Reshaping a nanobody against a Bacilli terminase

A tyrosine on one helix of this terminase from Bacilli stood out in the binding site, with the starting nanobody's framework, CDR1 and CDR2 all gathered around its ring. The rest of the site was mostly helical, mixing hydrophobic side chains with acidic ones. All structures and binding effects described here came from computation, and none was measured in a laboratory.

The target sequence, possibly just one domain of the protein: MPKETRNVRKQRLKNDLTAQLKRDGKLQSYWNDLVNDYLTFWEIKEKLKIDIERNGAMVIIKNGSQVFRKRNDAVVEMPKISKRMTDILEVLDIKSTIPDGDDEDDDY

The starting nanobody: QVQLQESGGGLVQPGGSLRLSCAASGSDISNFLMGWYRQPPGKQREWVATIDLFDKAYYADSVKGRFAISRDNAKNTVYLQMNDLKPEDTAVYYCNAKRGRLDSWGQGTQVTVSS

Co-folded model of the target and the binder:
Amino acid sequence: MPKETRNVRKQRLKNDLTAQLKRDGKLQSYWNDLVNDYLTFWEIKEKLKIDIERNGAMVIIKNGSQVFRKRNDAVVEMPKISKRMTDILEVLDIKSTIPDGDDEDDDY
Amino acid sequence: QVQLQESGGGLVQPGGSLRLSCAASGSDISNFLMGWYRQPPGKQREWVATIDLFDKAYYADSVKGRFAISRDNAKNTVYLQMNDLKPEDTAVYYCNAKRGRLDSWGQGTQVTVSS
């Protein structure tokens, strides 16, 4: 079977969150806007992951004869995006059974 | 958890303005869905306005263009600016804070619009 595309994964996530809101009786427009905000952050996080995969966690900047190492900006932004996604899930009262996001800690 | 205290209600003539305040304590409201509800005499409580954690504001049709909700996270306070008040705006106004299972309410403040 072909790999699930990002758009298909996004739509499934939207359907799952919307179904939970309906079950909870959360029908006002601001609930749905929060779901859309979550999906926007989710998509940004996916793009940041791709940046890190392609460019690594550290990038080398050459300026004439000098060589500098700096963190990939995507690495810096990732925790901020993850925090906002968690904040939205907490407001929505979404349980940890939803895949993606910060519900599950990936400790070493 | 979070405790909410409304203030700023009173008696006002039609066309007048009031600003309600909701001071929160016990928790930082920056990550809460904050709202205003009202209960007119003899009616059920009804939604008025909501401000989300990104400061986006939402309004009931009956108050759009006349009311403005805002939040000051540094003061842990939510406001409702009410302009062009009408007799049908007479109600007890309640502040609400939602986050997950938390659904906290203030005691309410009376707004009376009468000539």
């Amino acid at each position: 079977m072909p790999k699930e595309t990002r758009n298909v994964r996004k739509q499934r996530l939207k359907n799952d969150l919307t179904a939970q809101l309906k079950r909870d009786g959360k029908l006002q427009s601001y609930w749905n806007d929060l779901v859309n905000d979550y999906l926007t952050f989710w998509e940004i996080k996916e793009k940041l992951k791709i940046d890190i995969e392609r460019n690594g966690a550290m990038v080398i900047i050459k300026n004439g004869s000098q060589v500098f190492r700096k963190r990939n900006d995507a690495v810096v932004e990732m925790p901020k995006i993850s925090k906002r996604m968690t904040d939205i899930l907490e407001v929505l009262d979404i349980k940890s059974t939803i895949p993606d996001g910060d519900d599950e800690d990936d400790d070493y | 958890q979070v405790q909410l205290q409304e203030s700023g209600g009173g008696l006002v003539q039609p066309g007048g303005s009031l600003r309600l305040s909701c001071a929160a304590s016990g928790s930082d409201i920056s990550n809460f869905l904050m709202g205003w509800y009202r209960q007119p005499p003899g009616k059920q409580r009804e939604w008025v306005a909501t401000i989300d954690l990104f400061d986006k504001a939402y309004y009931a049709d009956s108050v759009k263009g006349r009311f403005a909700i805002s939040r000051d996270n540094a003061k842990n306070t939510v406001y409702l600016q009410m302009n062009d008040l009408k007799p049908e705006d007479t109600a007890v106004y309640y502040c609400n804070a939602k986050r997950g299972r938390l659904d906290s309410w203030g005691q309410g403040t009376q707004v009376t619009v009468s000539s």

Numbering runs sequentially along each chain, with no antibody scheme. That tyrosine was the target's Tyr30, flanked by Trp31, Asp33, Leu34 and Asp37, and a second helical stretch supplied Arg84, Asp87, Ile88, Glu90 and Val91. Each mutant was built on the best design so far, called the reference, and compared with it.

L53Y on the binder brought predicted binding down from the starting reference. Leu53 in CDR2 had rested against the target's Asp87 and Val91, while the tyrosine mutant could not be placed with confidence. A long, rigid ring may have been a poor fit there, but there were no reliable contacts to confirm it.

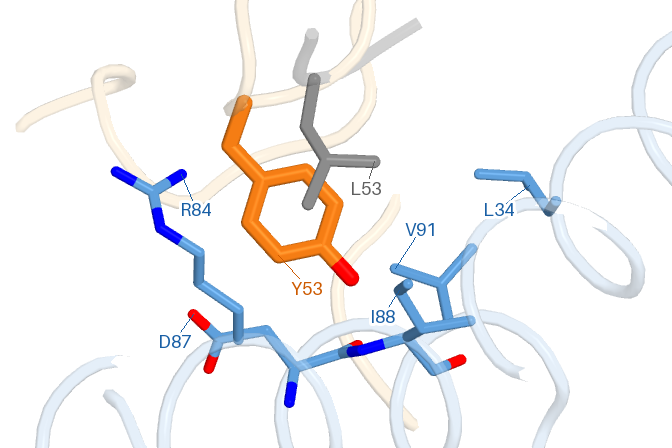
L53Y near target Asp87, Ile88 and Val91, with the old side chain in gray, the new one in orange and target residues in blue. In every panel, a dashed line is a polar contact in that particular model; the description keeps to bonds found in a majority of the models.

When Y58F was introduced, predicted binding improved, and this mutant became the reference. The CDR2 ring still lay against the target's Tyr30 and Asp33, but lost its hydrogen bond to Asp33. Binder Lys56 gained a salt bridge to target Asp37 and binder Arg99 reached target Val91, although binder Asp52 came close to the like charge of Asp33. The ring, it seemed, mattered more than its hydroxyl.

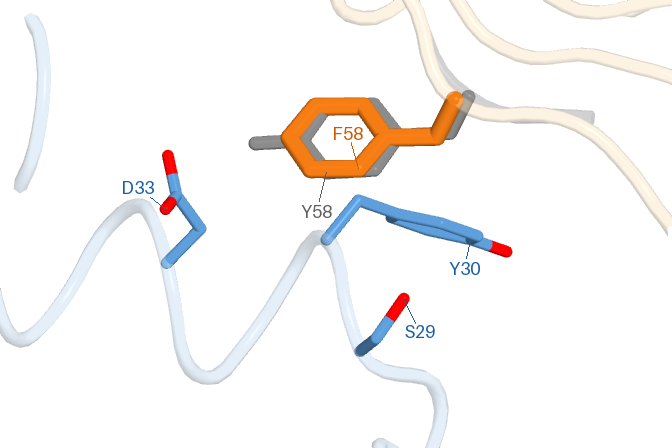
Y58F beside target Ser29, Tyr30 and Asp33.

N31Q+G100S was a predicted regression from the reference. Binder residue 31, in CDR1, only grazed the target before and after, and Ser100 in CDR3 kept the glycine's backbone hydrogen bond to target Glu90. Elsewhere, binder Phe54 lost target Leu34 and binder Arg99 lost target Val91, while binder Leu33 and Trp47 made new contacts. The cost could not be assigned to either edit alone.

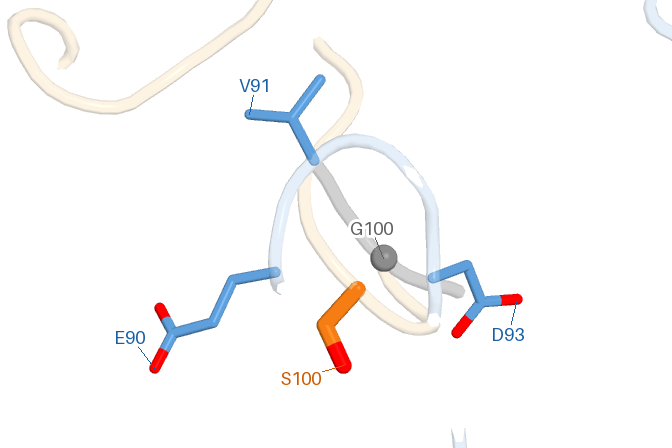
G100S beside target Glu90, Val91 and Asp93.

K56R+R101L sent predicted binding far below the reference. Lys56 in CDR2 had formed salt bridges with the target's Asp33 and Asp37, whereas Arg101 in CDR3 had only brushed its Asp93. The mutant had no trustworthy binding pose, so the two edits could not be separated.

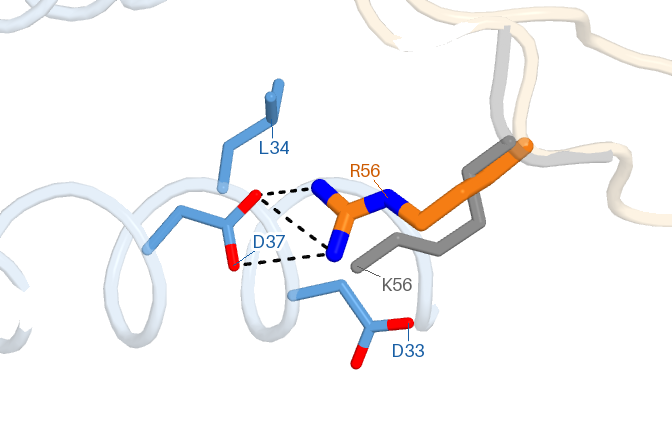
K56R near target Asp33, Leu34 and Asp37.

When K56R was introduced alone, predicted binding was greatly weakened, again without a dependable pose. This edit was therefore enough to do the damage. Arginine kept the positive charge, so its broader head may have fitted the target's Asp33 and Asp37 poorly in these surroundings.

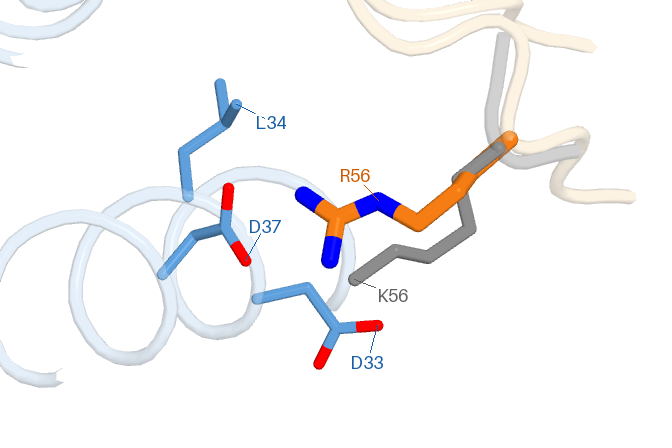
K56R on its own, with target Asp33, Leu34 and Asp37.

R99H was a predicted improvement and became the new reference. Arg99 in CDR3 had made salt bridges with the target's Asp87 and Glu90. Histidine gave up both but stayed against Glu90 and Val91, and binder Arg101 gained a salt bridge to target Asp93. A compact ring may have let the loop settle better than a long charged chain did.

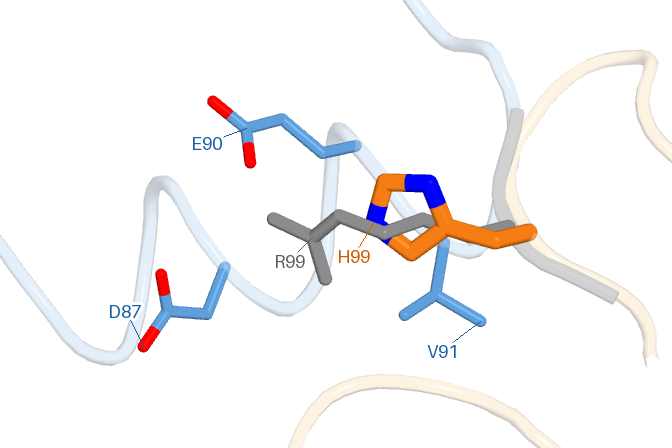
R99H beside target Asp87, Glu90 and Val91.

K56R on the His99 reference took predicted binding sharply down. The lysine had still bridged the target's Asp33 and Asp37, and the arginine mutant once more gave no credible pose. The change in CDR3 had not made this CDR2 swap tolerable.

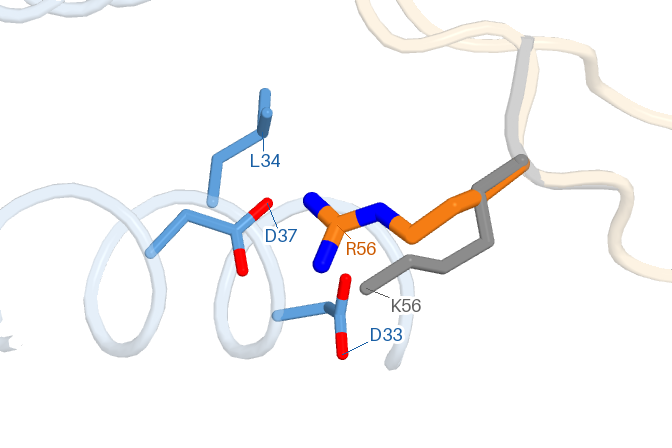
K56R laid onto the earlier design's pose, near target Asp33, Leu34 and Asp37.

With R101K introduced, predicted binding was essentially unchanged, and the reference stayed. Lysine kept the salt bridge to target Asp93 and dropped the arginine's contact with Tyr108 at the target's C-terminus. Either positive side chain seemed to serve.

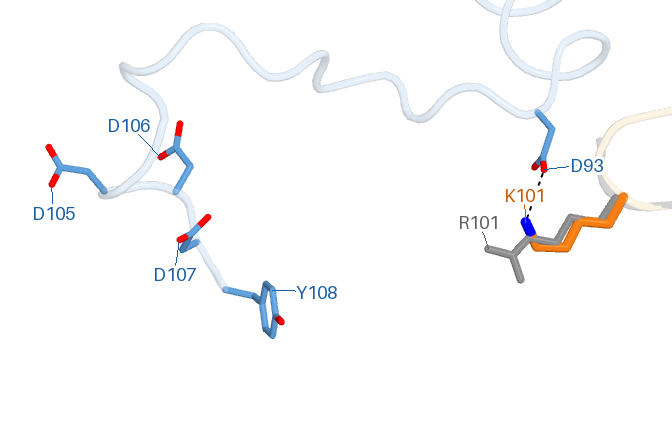
R101K with target Asp93 and the tail from Asp105 to Tyr108.

F54W+R101G was a predicted step back from the reference. Phe54 in CDR2 had sat among the target's Leu34, Asp37, Phe41, Arg84 and Ile88, and tryptophan kept all but Leu34. Gly101 could not bridge to target Asp93. The pose shifted, and binder Leu33, Asp52 and His99 each lost a hydrophobic partner. The larger ring, the missing charge or both could have been responsible.

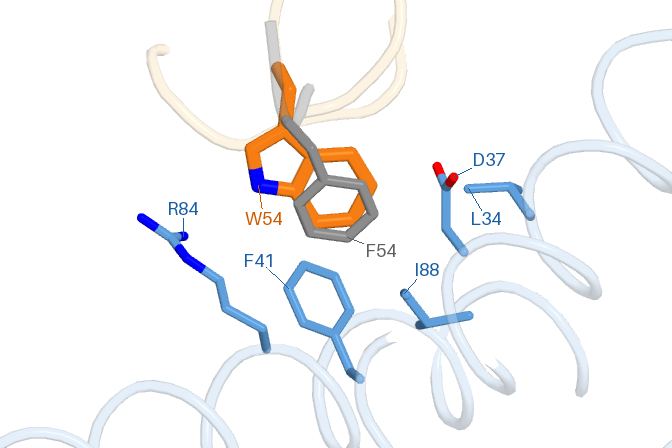
F54W among target Leu34, Asp37, Phe41, Arg84 and Ile88.

T50M+L53W on the binder left predicted binding far lower. Met50 touched target Tyr30 as the threonine had, but Trp53 abandoned the target's Asp87 and Val91 for Leu34, Arg84 and Ile88, all neighbors of binder Phe54. The pose moved, with binder Asp52 and Phe54 both losing Leu34. Crowding by the tryptophan would fit the earlier tyrosine result, though the methionine may have contributed.

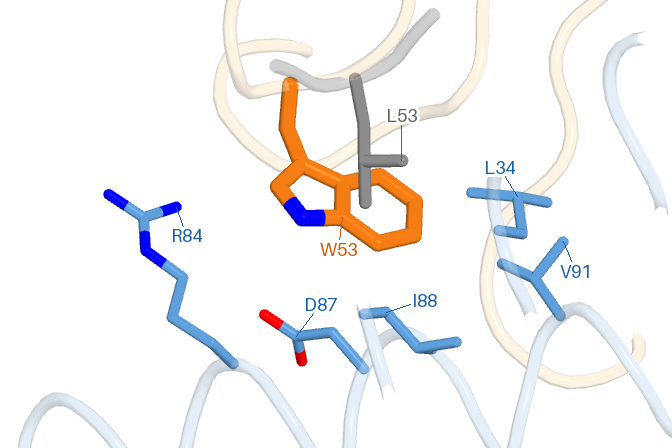
L53W among target Leu34, Arg84, Asp87, Ile88 and Val91.

When L53N was introduced, predicted binding weakened greatly. Asparagine kept target Val91 but lost Asp87, and binder Phe54 slipped off target Leu34. A new hydrogen bond from binder Asn31 to the backbone of Asp87 did not compensate. With both large rings and a small amide faring badly, position 53 appeared to need leucine's moderate size and hydrophobic surface.

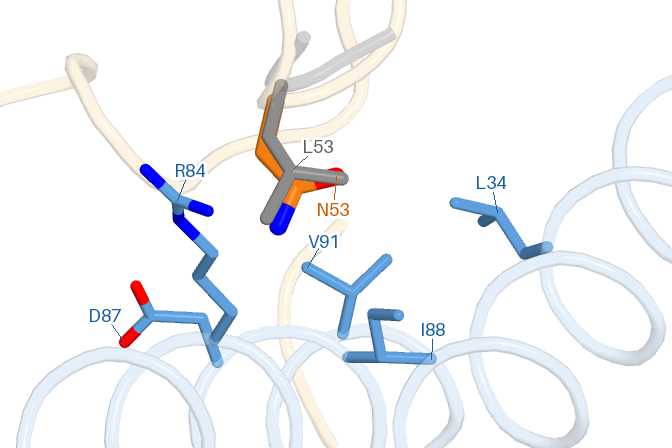
L53N near target Leu34, Asp87 and Val91.

D52N+R101K was a predicted improvement on the reference, and both edits were carried forward. Asp52 in CDR2 had held a negative charge close to the target's Asp33 and Asp37. Asparagine removed it while staying against target Leu34, and Lys101 kept the bridge to target Asp93. The gain came even though binder Lys56 lost its bridge to Asp37 and binder Phe54 lost Leu34. Since R101K alone had been neutral on the same reference, relief of repulsion by D52N was the likely cause.

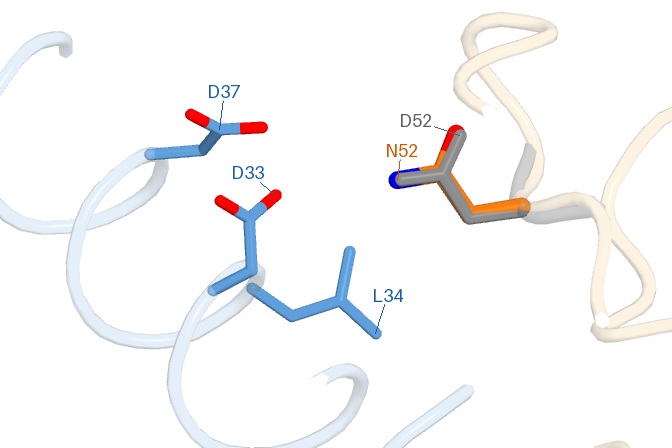
D52N beside target Asp33, Leu34 and Asp37.

L33V on the binder left predicted binding flat and was not kept. The shorter CDR1 side chain still met the target's Tyr30 and Trp31, while binder Leu53 and Phe54 picked up target Leu34. Either aliphatic residue apparently covered the two rings well enough.

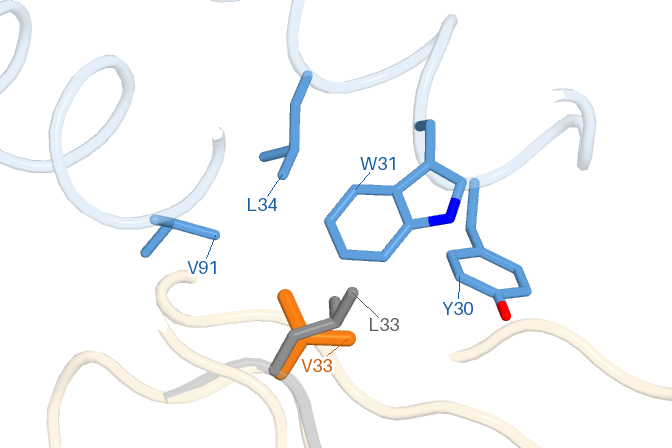
L33V with target Tyr30, Trp31, Leu34 and Val91.

When D103N was introduced, predicted binding hardly moved, and the reference stood. Neither side chain at this CDR3 position made a lasting contact with the target. Removing a negative charge evidently offered little away from the interface.

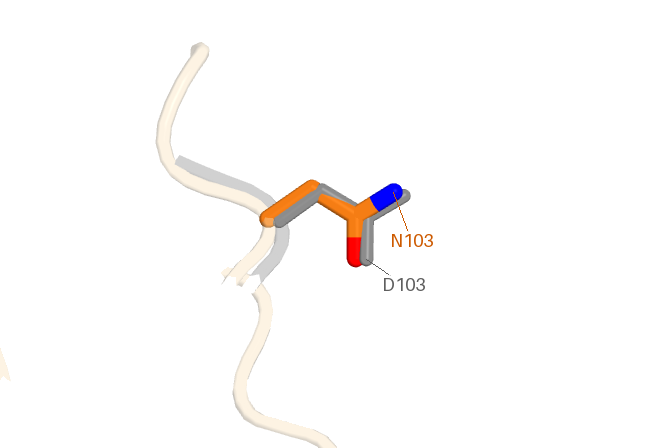
D103N, with no target residue close enough to be drawn.

N52E was a large predicted regression from the reference. Glutamate still touched target Leu34, but put a negative charge back beside the target's Asp33 and Asp37. Both acids tried here did worse than the neutral amide, which supported repulsion as the explanation.

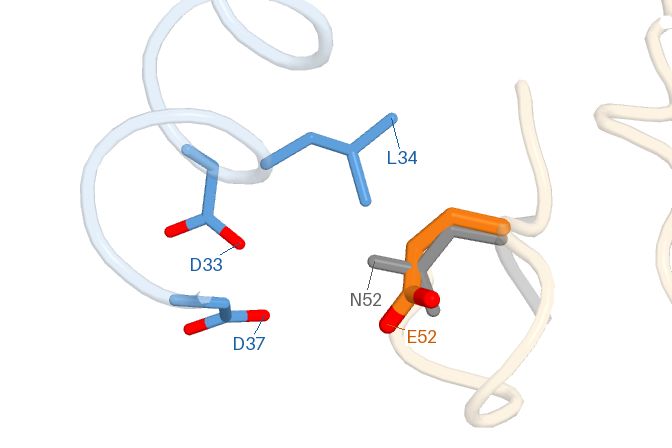
N52E beside target Asp33, Leu34 and Asp37.

L33V+K56R on the binder held predicted binding level with the reference, and neither edit was adopted. Val33 kept the target's Tyr30 and Trp31, and binder Leu53 and Phe54 again gained target Leu34. Arg56 bridged both target Asp33 and Asp37, where the lysine had reached only Asp33. Arginine's earlier failures thus depended on context. Asn52, Val33 or both may have accommodated it, but even then the extra bridge brought no advantage.

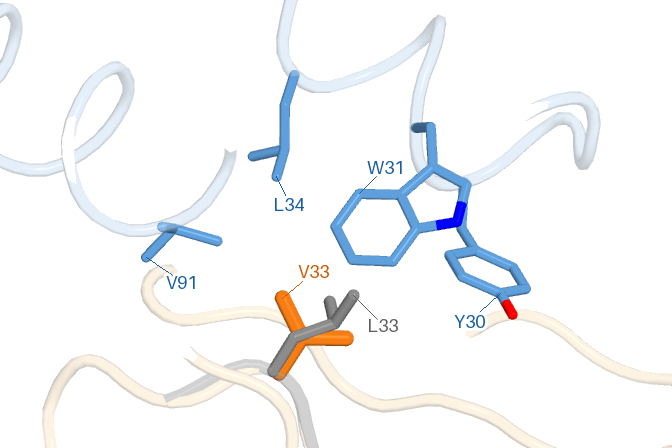
L33V, from the double mutant, with target Tyr30, Trp31, Leu34 and Val91.

When G100T was introduced, predicted binding weakened. Gly100 had made backbone hydrogen bonds to the target's Glu90 and Val91. Threonine kept the first and added a side-chain bond to the Glu90 backbone, but lost the second, and binder His99 came away from Val91. The Ser100 mutant had also lost that contact from position 99, suggesting that a side chain at 100 disturbed the loop's close approach.

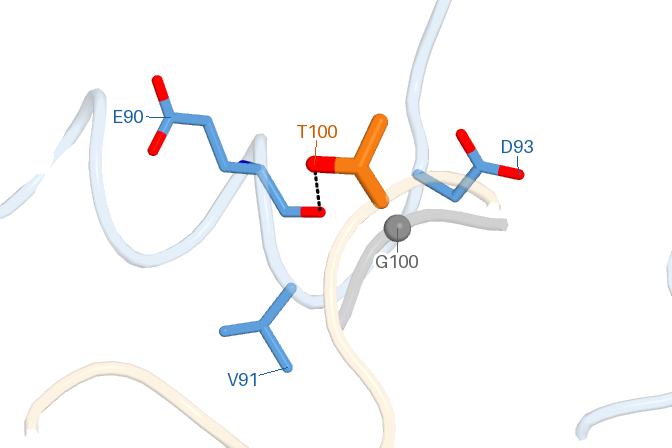
G100T beside target Glu90, Val91 and Asp93.

H99R was a predicted regression from the reference. Histidine had lain against the target's Glu90 and Val91, whereas the restored arginine touched only Val91 and did not recover its former salt bridges. Histidine had now been preferred in two different backgrounds.

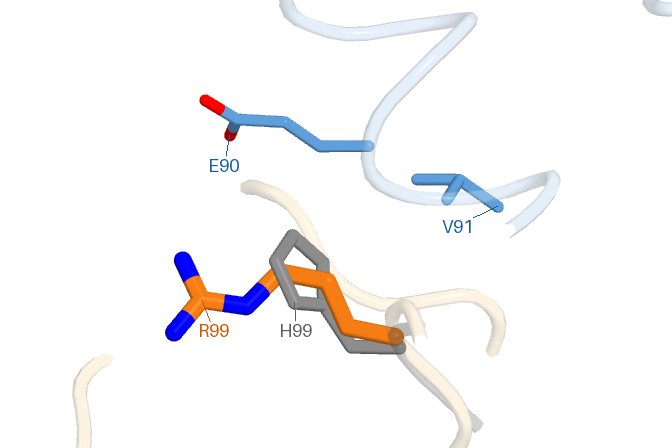
H99R beside target Glu90 and Val91.

The best design overall carried D52N+Y58F+R99H+R101K. It was predicted to bind far better than the start, with moderate confidence in the modelled interface.

Its sequence: QVQLQESGGGLVQPGGSLRLSCAASGSDISNFLMGWYRQPPGKQREWVATINLFDKAFYADSVKGRFAISRDNAKNTVYLQMNDLKPEDTAVYYCNAKHGKLDSWGQGTQVTVSS

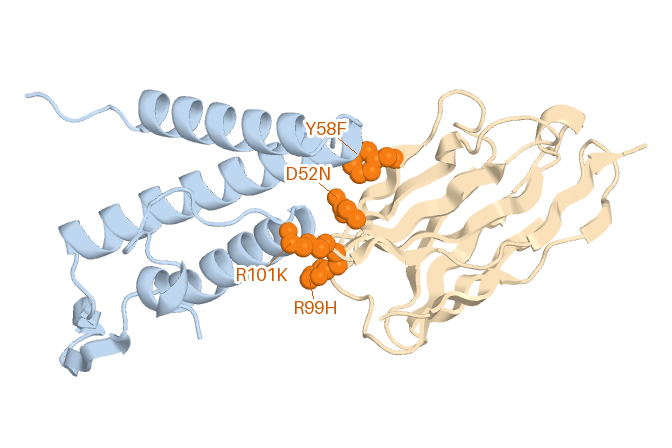
The whole final complex, with the target in pale blue, the binder in pale orange and side chains that differ from the start as orange spheres.

Taken together, the predictions favored a largely hydrophobic cradle for the target's Tyr30, made of binder Leu33, Trp47, Thr50 and Phe58, with a hydrogen bond from framework Tyr37. Binder Leu33 and Lys98 covered target Trp31, and valine served equally at 33. In CDR2 they favored neutral Asn52 beside the target's aspartates, Leu53 against its Asp87 and Val91, Phe54 against its Phe41, Arg84 and Ile88, and Lys56 paired with its Asp33. In CDR3 they favored compact His99 against target Glu90 and Val91, Gly100 for backbone pairing with the same residues, and lysine or arginine at 101 facing target Asp93.

They argued against an acid at binder position 52, a large ring or small polar residue at 53, arginine at 99 and a side chain at 100. Arginine at 56 was risky and at best neutral, and tryptophan at 54 appeared only in a losing pair. Although the site was acidic, extra salt bridges did not reliably raise predicted binding, and the better designs combined a close fit with keeping negative charge away from the target's Asp33 and Asp37.